# Substitutions in a minibinder against a DUF503 protein

The starting design was an 89-residue minibinder that sat against the edge of a β-sheet in its target, a DUF503 domain-containing protein from Bacillota. Its third strand paired with the target's C-terminal strand, while its second helix lay across the neighboring target helix. Every structure and outcome here was computed, and none was measured.

Target sequence: MSHFIGTLIVELHIPQAHSLKEKRSVVKSVIARTREKFNVSVAEVDYHDMWQRAEIAVAVVSGSHTEVDRMLETILIFIQSSFSGDLISVNKEVL

Starting binder sequence: DEEEDENALFRLRGEGVLRVVSDGRRIEFYSPLEGIASRREIREWWREMNEELRRAYQRAAEELGLDEPGRYAIRLRLQRLTPEELEEQ

Structure prediction before any mutation:
Amino acid sequence: MSHFIGTLIVELHIPQAHSLKEKRSVVKSVIARTREKFNVSVAEVDYHDMWQRAEIAVAVVSGSHTEVDRMLETILIFIQSSFSGDLISVNKEVL
Amino acid sequence: DEEEDENALFRLRGEGVLRVVSDGRRIEFYSPLEGIASRREIREWWREMNEELRRAYQRAAEELGLDEPGRYAIRLRLQRLTPEELEEQ
Repeated sequence: MSHFIGTLIVELHIPQAHSLKEKRSVVKSVIARTREKFNVSVAEVDYHDMWQRAEIAVAVVSGSHTEVDRMLETILIFIQSSFSGDLISVNKEVL
Repeated sequence: DEEEDENALFRLRGEGVLRVVSDGRRIEFYSPLEGIASRREIREWWREMNEELRRAYQRAAEELGLDEPGRYAIRLRLQRLTPEELEEQ
């Protein structure tokens, strides 16, 4: 086995958002910053029409389990620090 | 505010899961966790669970002679506790 794919799916609660526009601005910022800092695949994947909830998916590839784990941990910490609110669900898989 | 956020408490439900299958042989690992924890404790649990899953995967690979990828997952749900909810504990 010479490659590993890691996925991270997180649900965000954004209590300060009082409109879809405000929520989307927060989510777009988190996504753009994450993509730029880590050069990974990142997208909003659910709850597009909810004011205070979003789901973001991240995917990484590496030749090392340890590197996948390290990258996803760093990204998770970064996402939590990138918005005012809480992560309410975190699902990690390594394939 | 940073100190207050680090001390915030969450009700958590989490689990680490490993399933490795090769030539009809199977190794499984399942480690659930439920409780109340701070952000710091959740980060520590996350690191420890990743370490446990890596070790379990390495042991399974050695036992089964694997060169196939195993699937493993960590799942975590969190709910910040309010002062009212903390008093109910």

Along the paired strands, binder Tyr72, Ile74, Leu76 and Leu78 made backbone hydrogen bonds with target Val94, Lys92, Val90 and Ile88, respectively. On the helical side, binder Trp46 rested between the target's helix and strand, and binder Arg47 formed a salt bridge with target Glu73. At one end of the interface, binder Phe10, Arg39 and Arg80 gathered around target Asp86. Each round made a single substitution in the running best, which at first was this design.

## Strand 1, helix 2 and the loop before strand 3

Round 1 put arginine in place of Phe10, a residue of the binder's first strand that packed against target Asp86. The variant was predicted to bind far more weakly, and the starting design remained the running best. No reliable docking arrangement emerged, so there were no new contacts to inspect. Arginine beside an aspartate looks attractive, but binder Arg39 and Arg80 already paired with that carboxylate. Another positive charge may have crowded them, or the phenyl ring may have been needed to support the binder's fold.

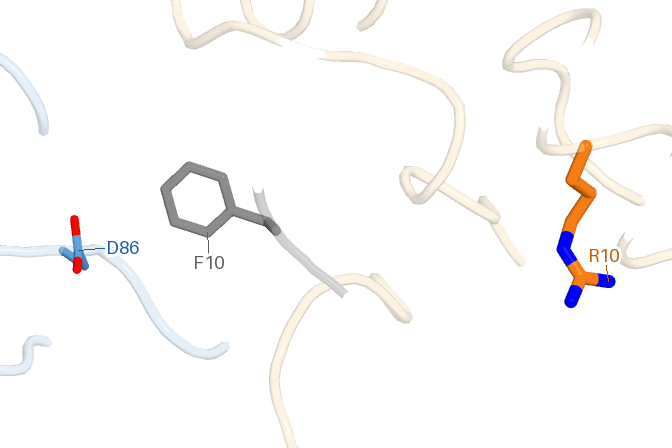
Arginine in place of binder Phe10 near target Asp86, with the variant laid onto the earlier pose; in the close-ups the old side chain is gray, the new one orange and the target's residues blue. Only one of the repeated predictions is pictured each time, with dashes for its possible hydrogen bonds; the text follows the consensus of the predictions, so the two can differ.

In round 2, serine went in place of Asn50, which hydrogen-bonded from the binder's second helix to target Lys92. Computed binding went up, and this variant became the running best. Serine kept the bond to Lys92 with a shorter side chain. Binder Arg54 now packed against target His65 and Thr66, and binder Tyr72 against target Asp69, although binder Arg77 lost its hydrogen bond to target Ser89. The smaller residue probably let the two helices settle closer together.

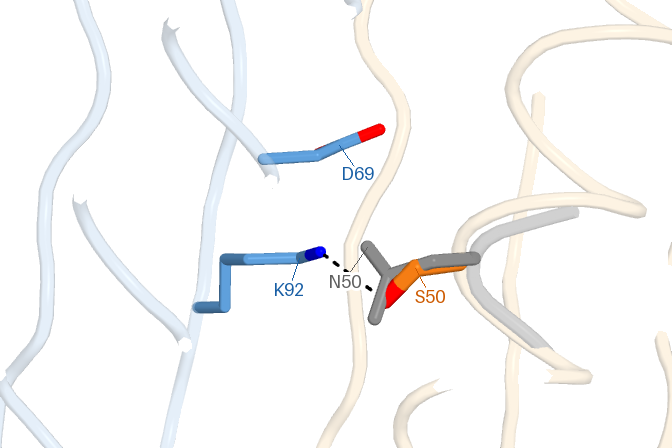
Serine in place of binder Asn50, with target Asp69 and Lys92.

Round 3 tried tyrosine in place of Pro69, a binder loop residue that touched target Met1. This was computed to be strongly unfavorable and was not kept. The tyrosine reached target Phe4 and His65, but binder Arg54 lost its packing on target Thr66 and its salt bridge with target Asp69, and binder Tyr72 no longer packed on Asp69. Proline restrains a loop's backbone, and exchanging it for a bulky ring may have unsettled this end of the interface.

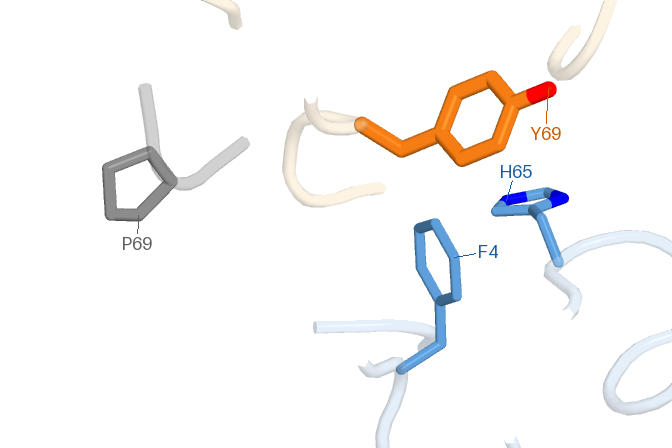
Tyrosine in place of binder Pro69, with target Phe4 and His65 and the old binder laid onto the new pose.

Round 4 placed glutamine in place of Arg54, the binder helix residue that packed on target His65 and Thr66, hydrogen-bonded to Thr66 and formed the salt bridge with Asp69. Computed binding was essentially unchanged, so the running best kept its arginine. Glutamine both packed against and hydrogen-bonded to Thr66 and Asp69. A neutral polar side chain could apparently serve this patch about as well as a charged one.

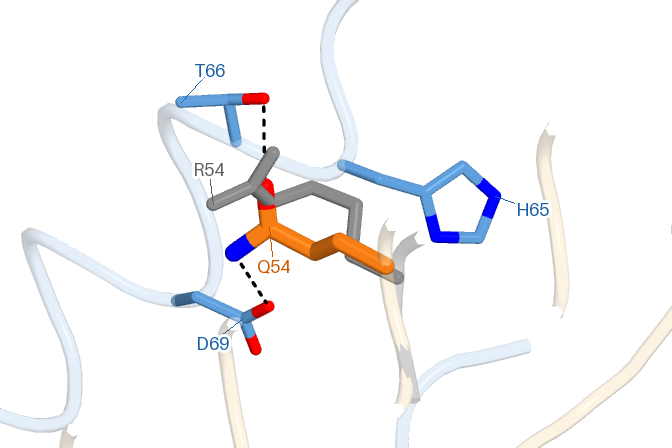
Glutamine in place of binder Arg54, with target His65, Thr66 and Asp69.

With leucine in place of Arg39, round 5 changed a binder helix residue that packed on and hydrogen-bonded to target Gln80 and made a salt bridge with target Asp86. The substitution was predicted to impair binding severely and was dropped. Leucine still touched Gln80 but could make neither polar interaction. Binder Tyr72 gained packing on target Lys92, while several contacts disappeared, including that of binder Phe10 with Asp86. Nonpolar contact alone seemed a poor replacement for the guanidinium group.

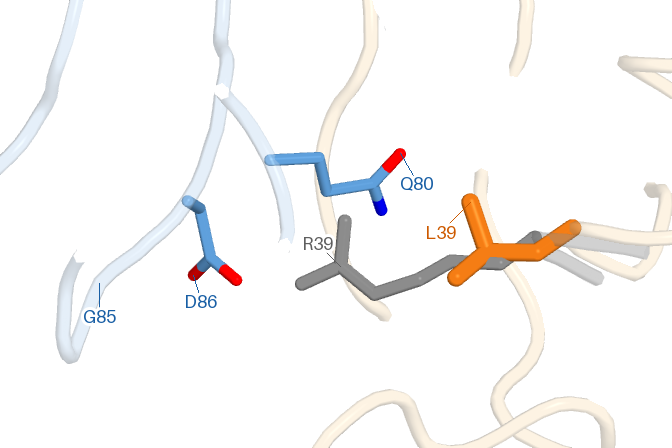
Leucine in place of binder Arg39, with target Gln80, Gly85 and Asp86.

Round 6 introduced asparagine in place of Trp46, whose ring projected from the binder's second helix against target Leu8, Glu73, Leu76, Val90 and Lys92. Computed binding fell steeply, leaving the running best as it was. Asparagine offered only a hydrogen bond to Lys92, and farther along the helix binder Arg54 and Tyr57 lost their packing on target Thr66 and His65, respectively. A small polar amide most likely left the largely hydrophobic patch between the target's helix and sheet uncovered.

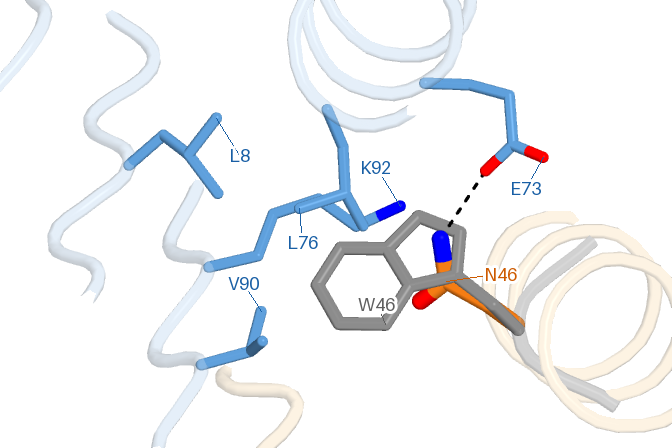
Asparagine in place of binder Trp46, with target Leu8, Glu73, Leu76, Val90 and Lys92.

Round 7 returned to arginine in place of Phe10, now in the binder carrying Ser50, where the phenyl ring still lay against target Asp86. Again the variant was predicted to bind much more weakly, and it was discarded. As before, the complex could not be modelled with confidence, which suggested that the problem was independent of the residue at binder position 50.

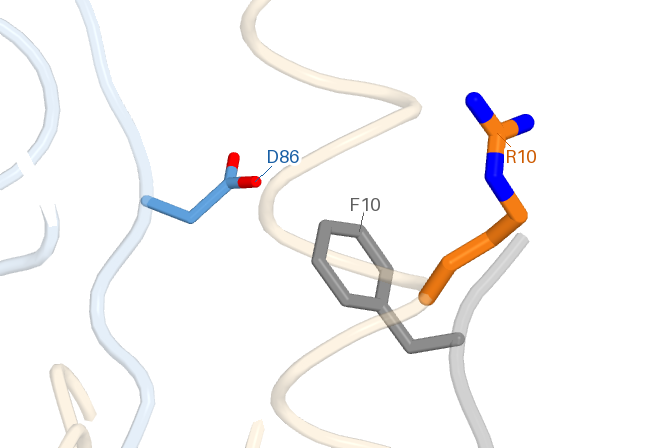
Arginine in place of binder Phe10 near target Asp86, with the variant laid onto the earlier design's pose.

## The paired strands and the patch beside them

Round 8 put tryptophan in place of Arg80, which packed against target Asp86 from the binder's third strand and formed a salt bridge with it. The change was computed to be highly unfavorable and was not carried forward. The binder shifted on the target, with the tryptophan lying against target His13. Binder Arg75 gained a salt bridge with target Glu93, but binder Phe10 let go of Asp86 and binder Arg39 of target Gln80. The original salt bridge had probably helped hold this end in position.

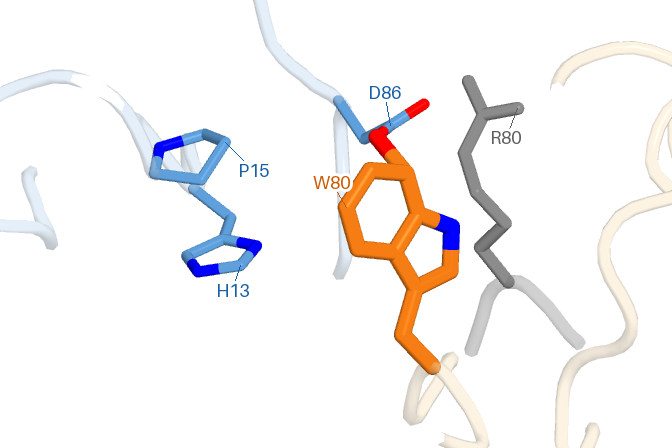
Tryptophan in place of binder Arg80, with target His13, Pro15 and Asp86.

At the opposite end of that strand, round 9 tested histidine in place of Arg71, a binder residue that made a salt bridge with target Glu93 and packed on target Leu95. Computed binding went down, and the arginine stayed. Histidine retained the Leu95 contact but made only a hydrogen bond to Glu93. Binder Arg54 also lost its salt bridge with target Asp69, and binder Tyr72 its packing there. A shorter, mostly neutral side chain was plausibly a weaker partner for the glutamate.

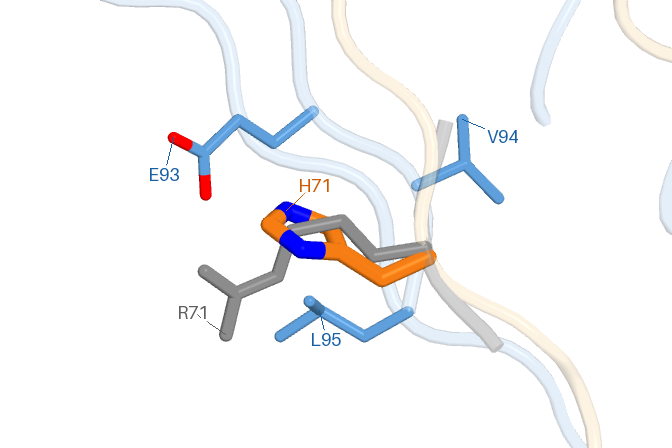
Histidine in place of binder Arg71, with target Glu93, Val94 and Leu95.

In round 10, aspartate went in place of Ala73, whose methyl group on the same binder strand touched target Glu93. This was predicted to impair binding greatly, so the running best did not change. The new carboxylate sat close to that of Glu93, and binder Tyr72 lost its packing on target Asp69. Repulsion between like charges across the paired strands was the likely cause.

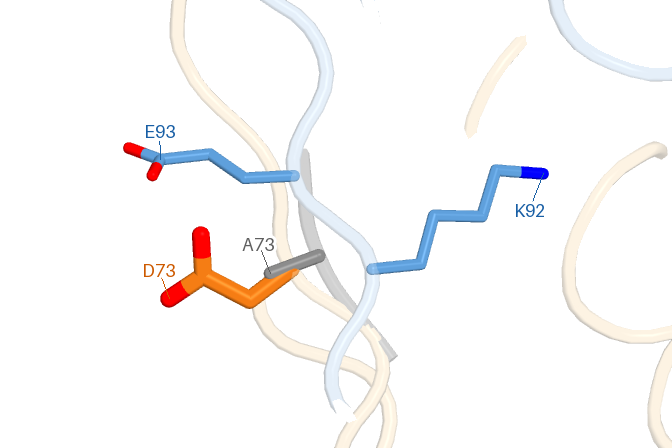
Aspartate in place of binder Ala73, with target Lys92 and Glu93.

Round 11 tried phenylalanine in place of Trp46, the binder helix residue that covered target Leu8, Glu73, Leu76, Val90 and Lys92. The variant was predicted to bind more tightly and became the running best, carrying both Ser50 and Phe46. The smaller ring packed on Glu73, Leu76 and Lys92 and no longer reached Leu8 or Val90, so the contacts alone did not explain the gain. Taken with the asparagine result, it suggested that the site suited a hydrophobic ring, with phenylalanine perhaps fitting more easily than tryptophan.

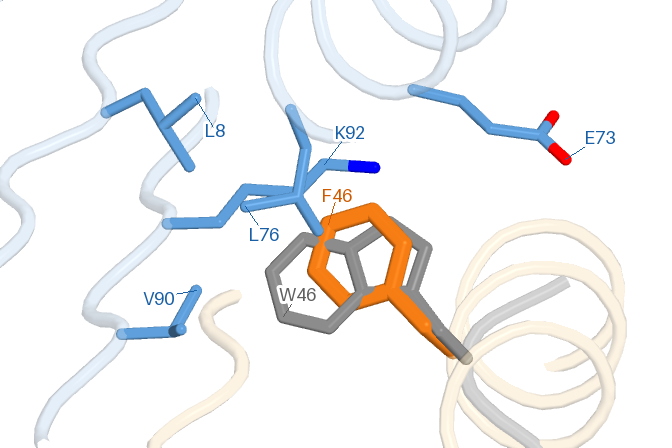
Phenylalanine in place of binder Trp46, with target Leu8, Glu73, Leu76, Val90 and Lys92.

Round 12 placed glutamine in place of the binder's own Leu76, which packed on target Val90 and shared a backbone hydrogen bond with it. Computed binding dropped sharply, and the leucine was retained. The variant had no dependable placement on the target. Glutamine can make the same backbone bond, so the likelier trouble was a polar amide in a nonpolar setting that may have supported both the strand pairing and the binder's core.

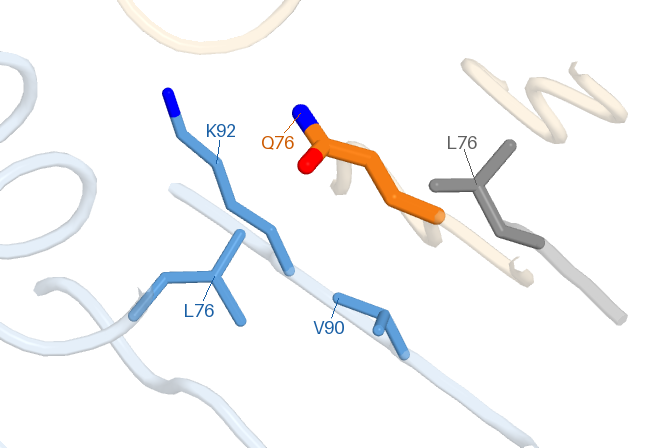
Glutamine in place of binder Leu76, with target Leu76, Val90 and Lys92 and the variant laid onto the earlier pose.

## Strand 2 and helix 2 around the contact surface

Round 13 introduced proline in place of Arg26, a residue in the binder's second strand with no consistent target contact. It was computed to be very unfavorable and was rejected. Proline did not engage the target either, and the only contact lost was between binder Pro69 and target Met1, which hardly explained so large an effect. Proline lacks a backbone NH and fits poorly within strands, so it may have distorted the binder's sheet.

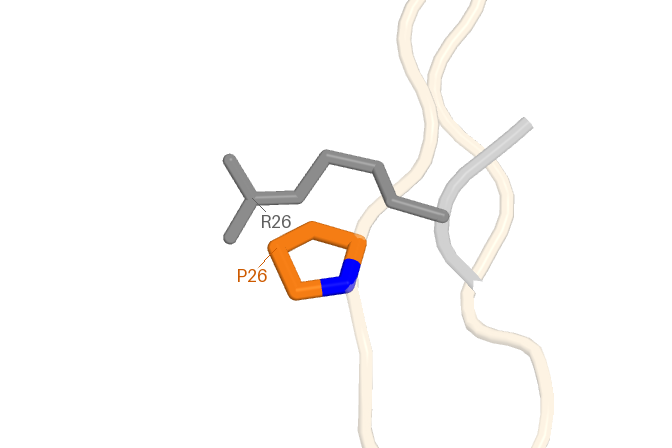
Proline in place of binder Arg26, with no target residue near enough to draw.

For round 14, arginine went in place of Ala56, which lay in the binder's second helix without engaging the target. Computed binding held steady, and the running best kept alanine. The arginine found no lasting partner on the target, and presumably had room to extend into solvent.

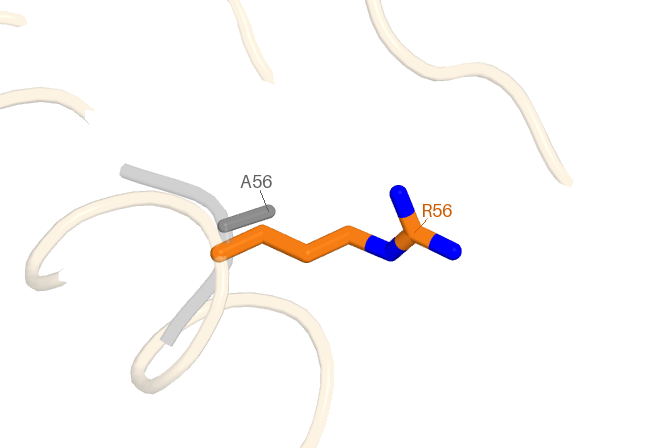
Arginine in place of binder Ala56, with no target residue within drawing range.

Round 15 used leucine in place of Ser31, another residue of the binder's second strand that stayed clear of the target. The variant was predicted to bind about as tightly as the running best and was not adopted. Leucine also stayed clear, although binder Ser50 gained packing on target Asp69 and binder Leu78 on target Leu87. These added contacts were apparently too minor to matter.

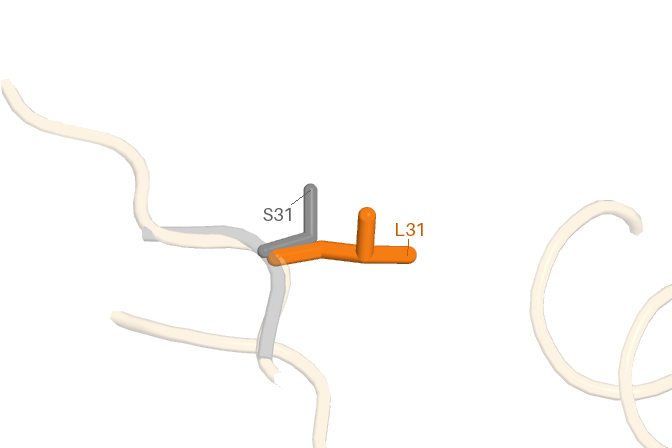
Leucine in place of binder Ser31, with no target residue close enough to show.

Round 16 put lysine in place of Arg39, the binder helix residue that packed on target Gln80 and made a salt bridge with target Asp86. Computed binding went down, and arginine was kept. Despite its positive charge, lysine held no persistent contact with the target. Together with the leucine result, this suggested that the site depended on arginine's reach and its broad, charged guanidinium group.

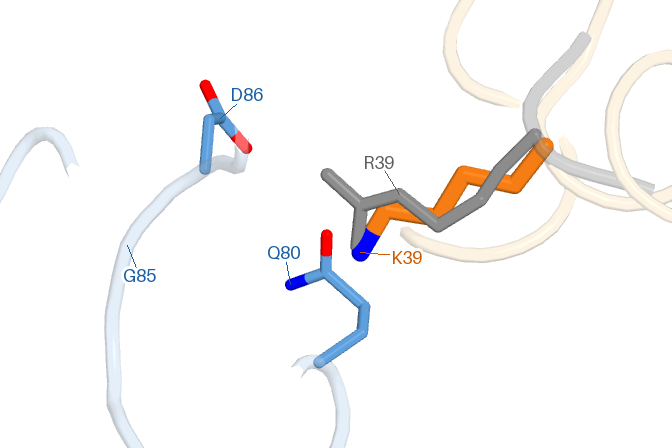
Lysine in place of binder Arg39, with target Gln80, Gly85 and Asp86.

Round 17 reversed a charge with arginine in place of Glu44, a residue of the same binder helix that had no regular contact with the target. The effect on computed binding was negligible, and the running best stood. Arginine made no stable contact either, so this position was probably too far from the target for its charge to count.

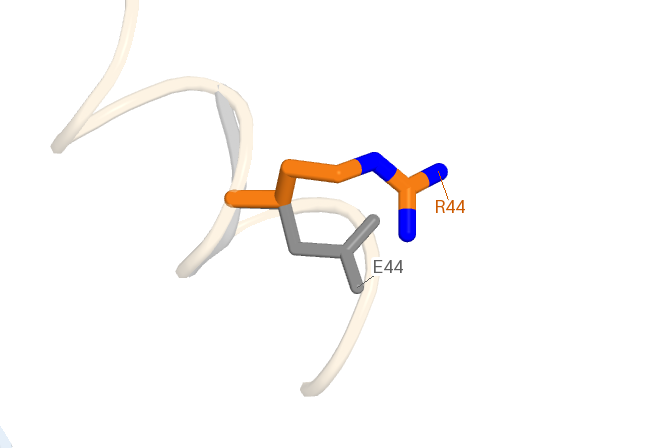
Arginine in place of binder Glu44, with no target residue near enough to include.

## Side chains along strand 3

In round 18, arginine went in place of Leu78, a binder residue that packed on target Ile88 and was hydrogen-bonded to it through the backbone. The substitution was predicted to impair binding heavily and was set aside. No trustworthy model of the complex resulted. As at binder Leu76, the strand pairing seemed to need a hydrophobic side chain, and a long charged one would be costly to bury.

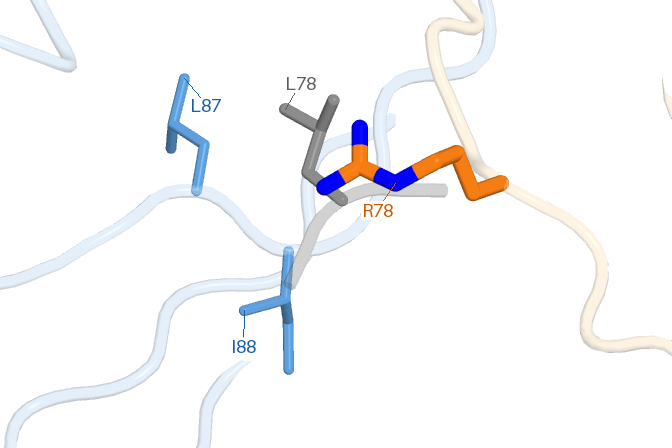
Arginine in place of binder Leu78, with target Leu87 and Ile88 and the variant laid onto the earlier pose.

Round 19 tested tyrosine in place of Ala73, the small binder residue resting against target Glu93. The variant was predicted to bind more weakly, so alanine remained. Tyrosine still packed on Glu93, and the contacts gave no clear reason for the loss. With aspartate also disfavored, the position may have suited a small neutral residue, with bulk costing less than negative charge.

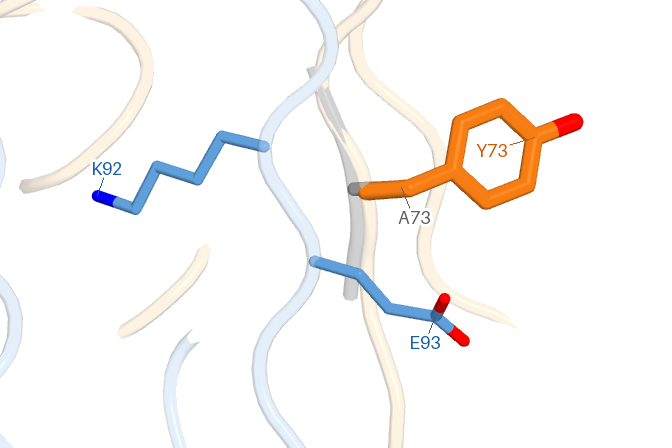
Tyrosine in place of binder Ala73, with target Lys92 and Glu93.

## The whole interface

The best design overall came from round 11 and carried serine in place of Asn50 and phenylalanine in place of Trp46. It was predicted to bind far more tightly than the starting design, and its interface was modelled with confidence.

Final binder sequence: DEEEDENALFRLRGEGVLRVVSDGRRIEFYSPLEGIASRREIREWFREMSEELRRAYQRAAEELGLDEPGRYAIRLRLQRLTPEELEEQ

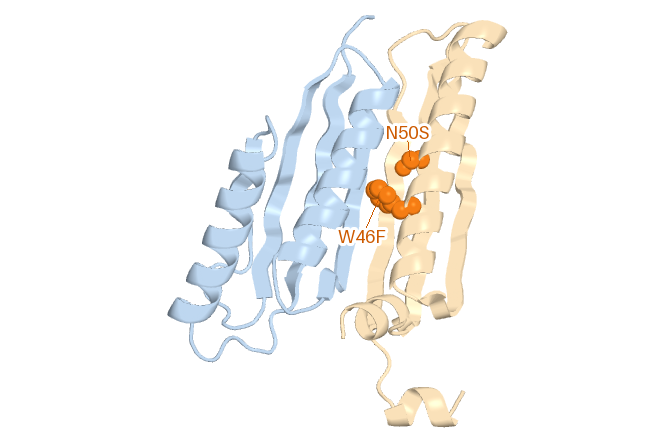
The final complex, with the target in pale blue, the binder in pale orange and the side chains that differ from the start as orange spheres.

For this target, the predictions favored a binder strand paired with the sheet edge from target Ile88 to Val94, with hydrophobic binder Leu76 and Leu78 against target Val90 and Ile88. On the helix, they favored a phenyl ring at binder position 46, against target Glu73, Leu76 and Lys92, and a small hydrogen-bonding residue at position 50. Target Asp86 was best served by binder Arg39 and Arg80 with Phe10 alongside, and target Glu93 by binder Arg71 with a small neutral residue at position 73. Binder position 54 accepted either arginine or glutamine, and the changes tried at positions 31, 44 and 56 made little difference.

The predictions argued against polar or charged replacements for the binder's hydrophobic contact residues, negative charge or bulk opposite target Glu93, and loss of the arginines facing target Asp86 and Glu93. They also favored keeping proline in the binder's loop at position 69 and keeping it out of the strand at position 26, even though that site lay away from the target.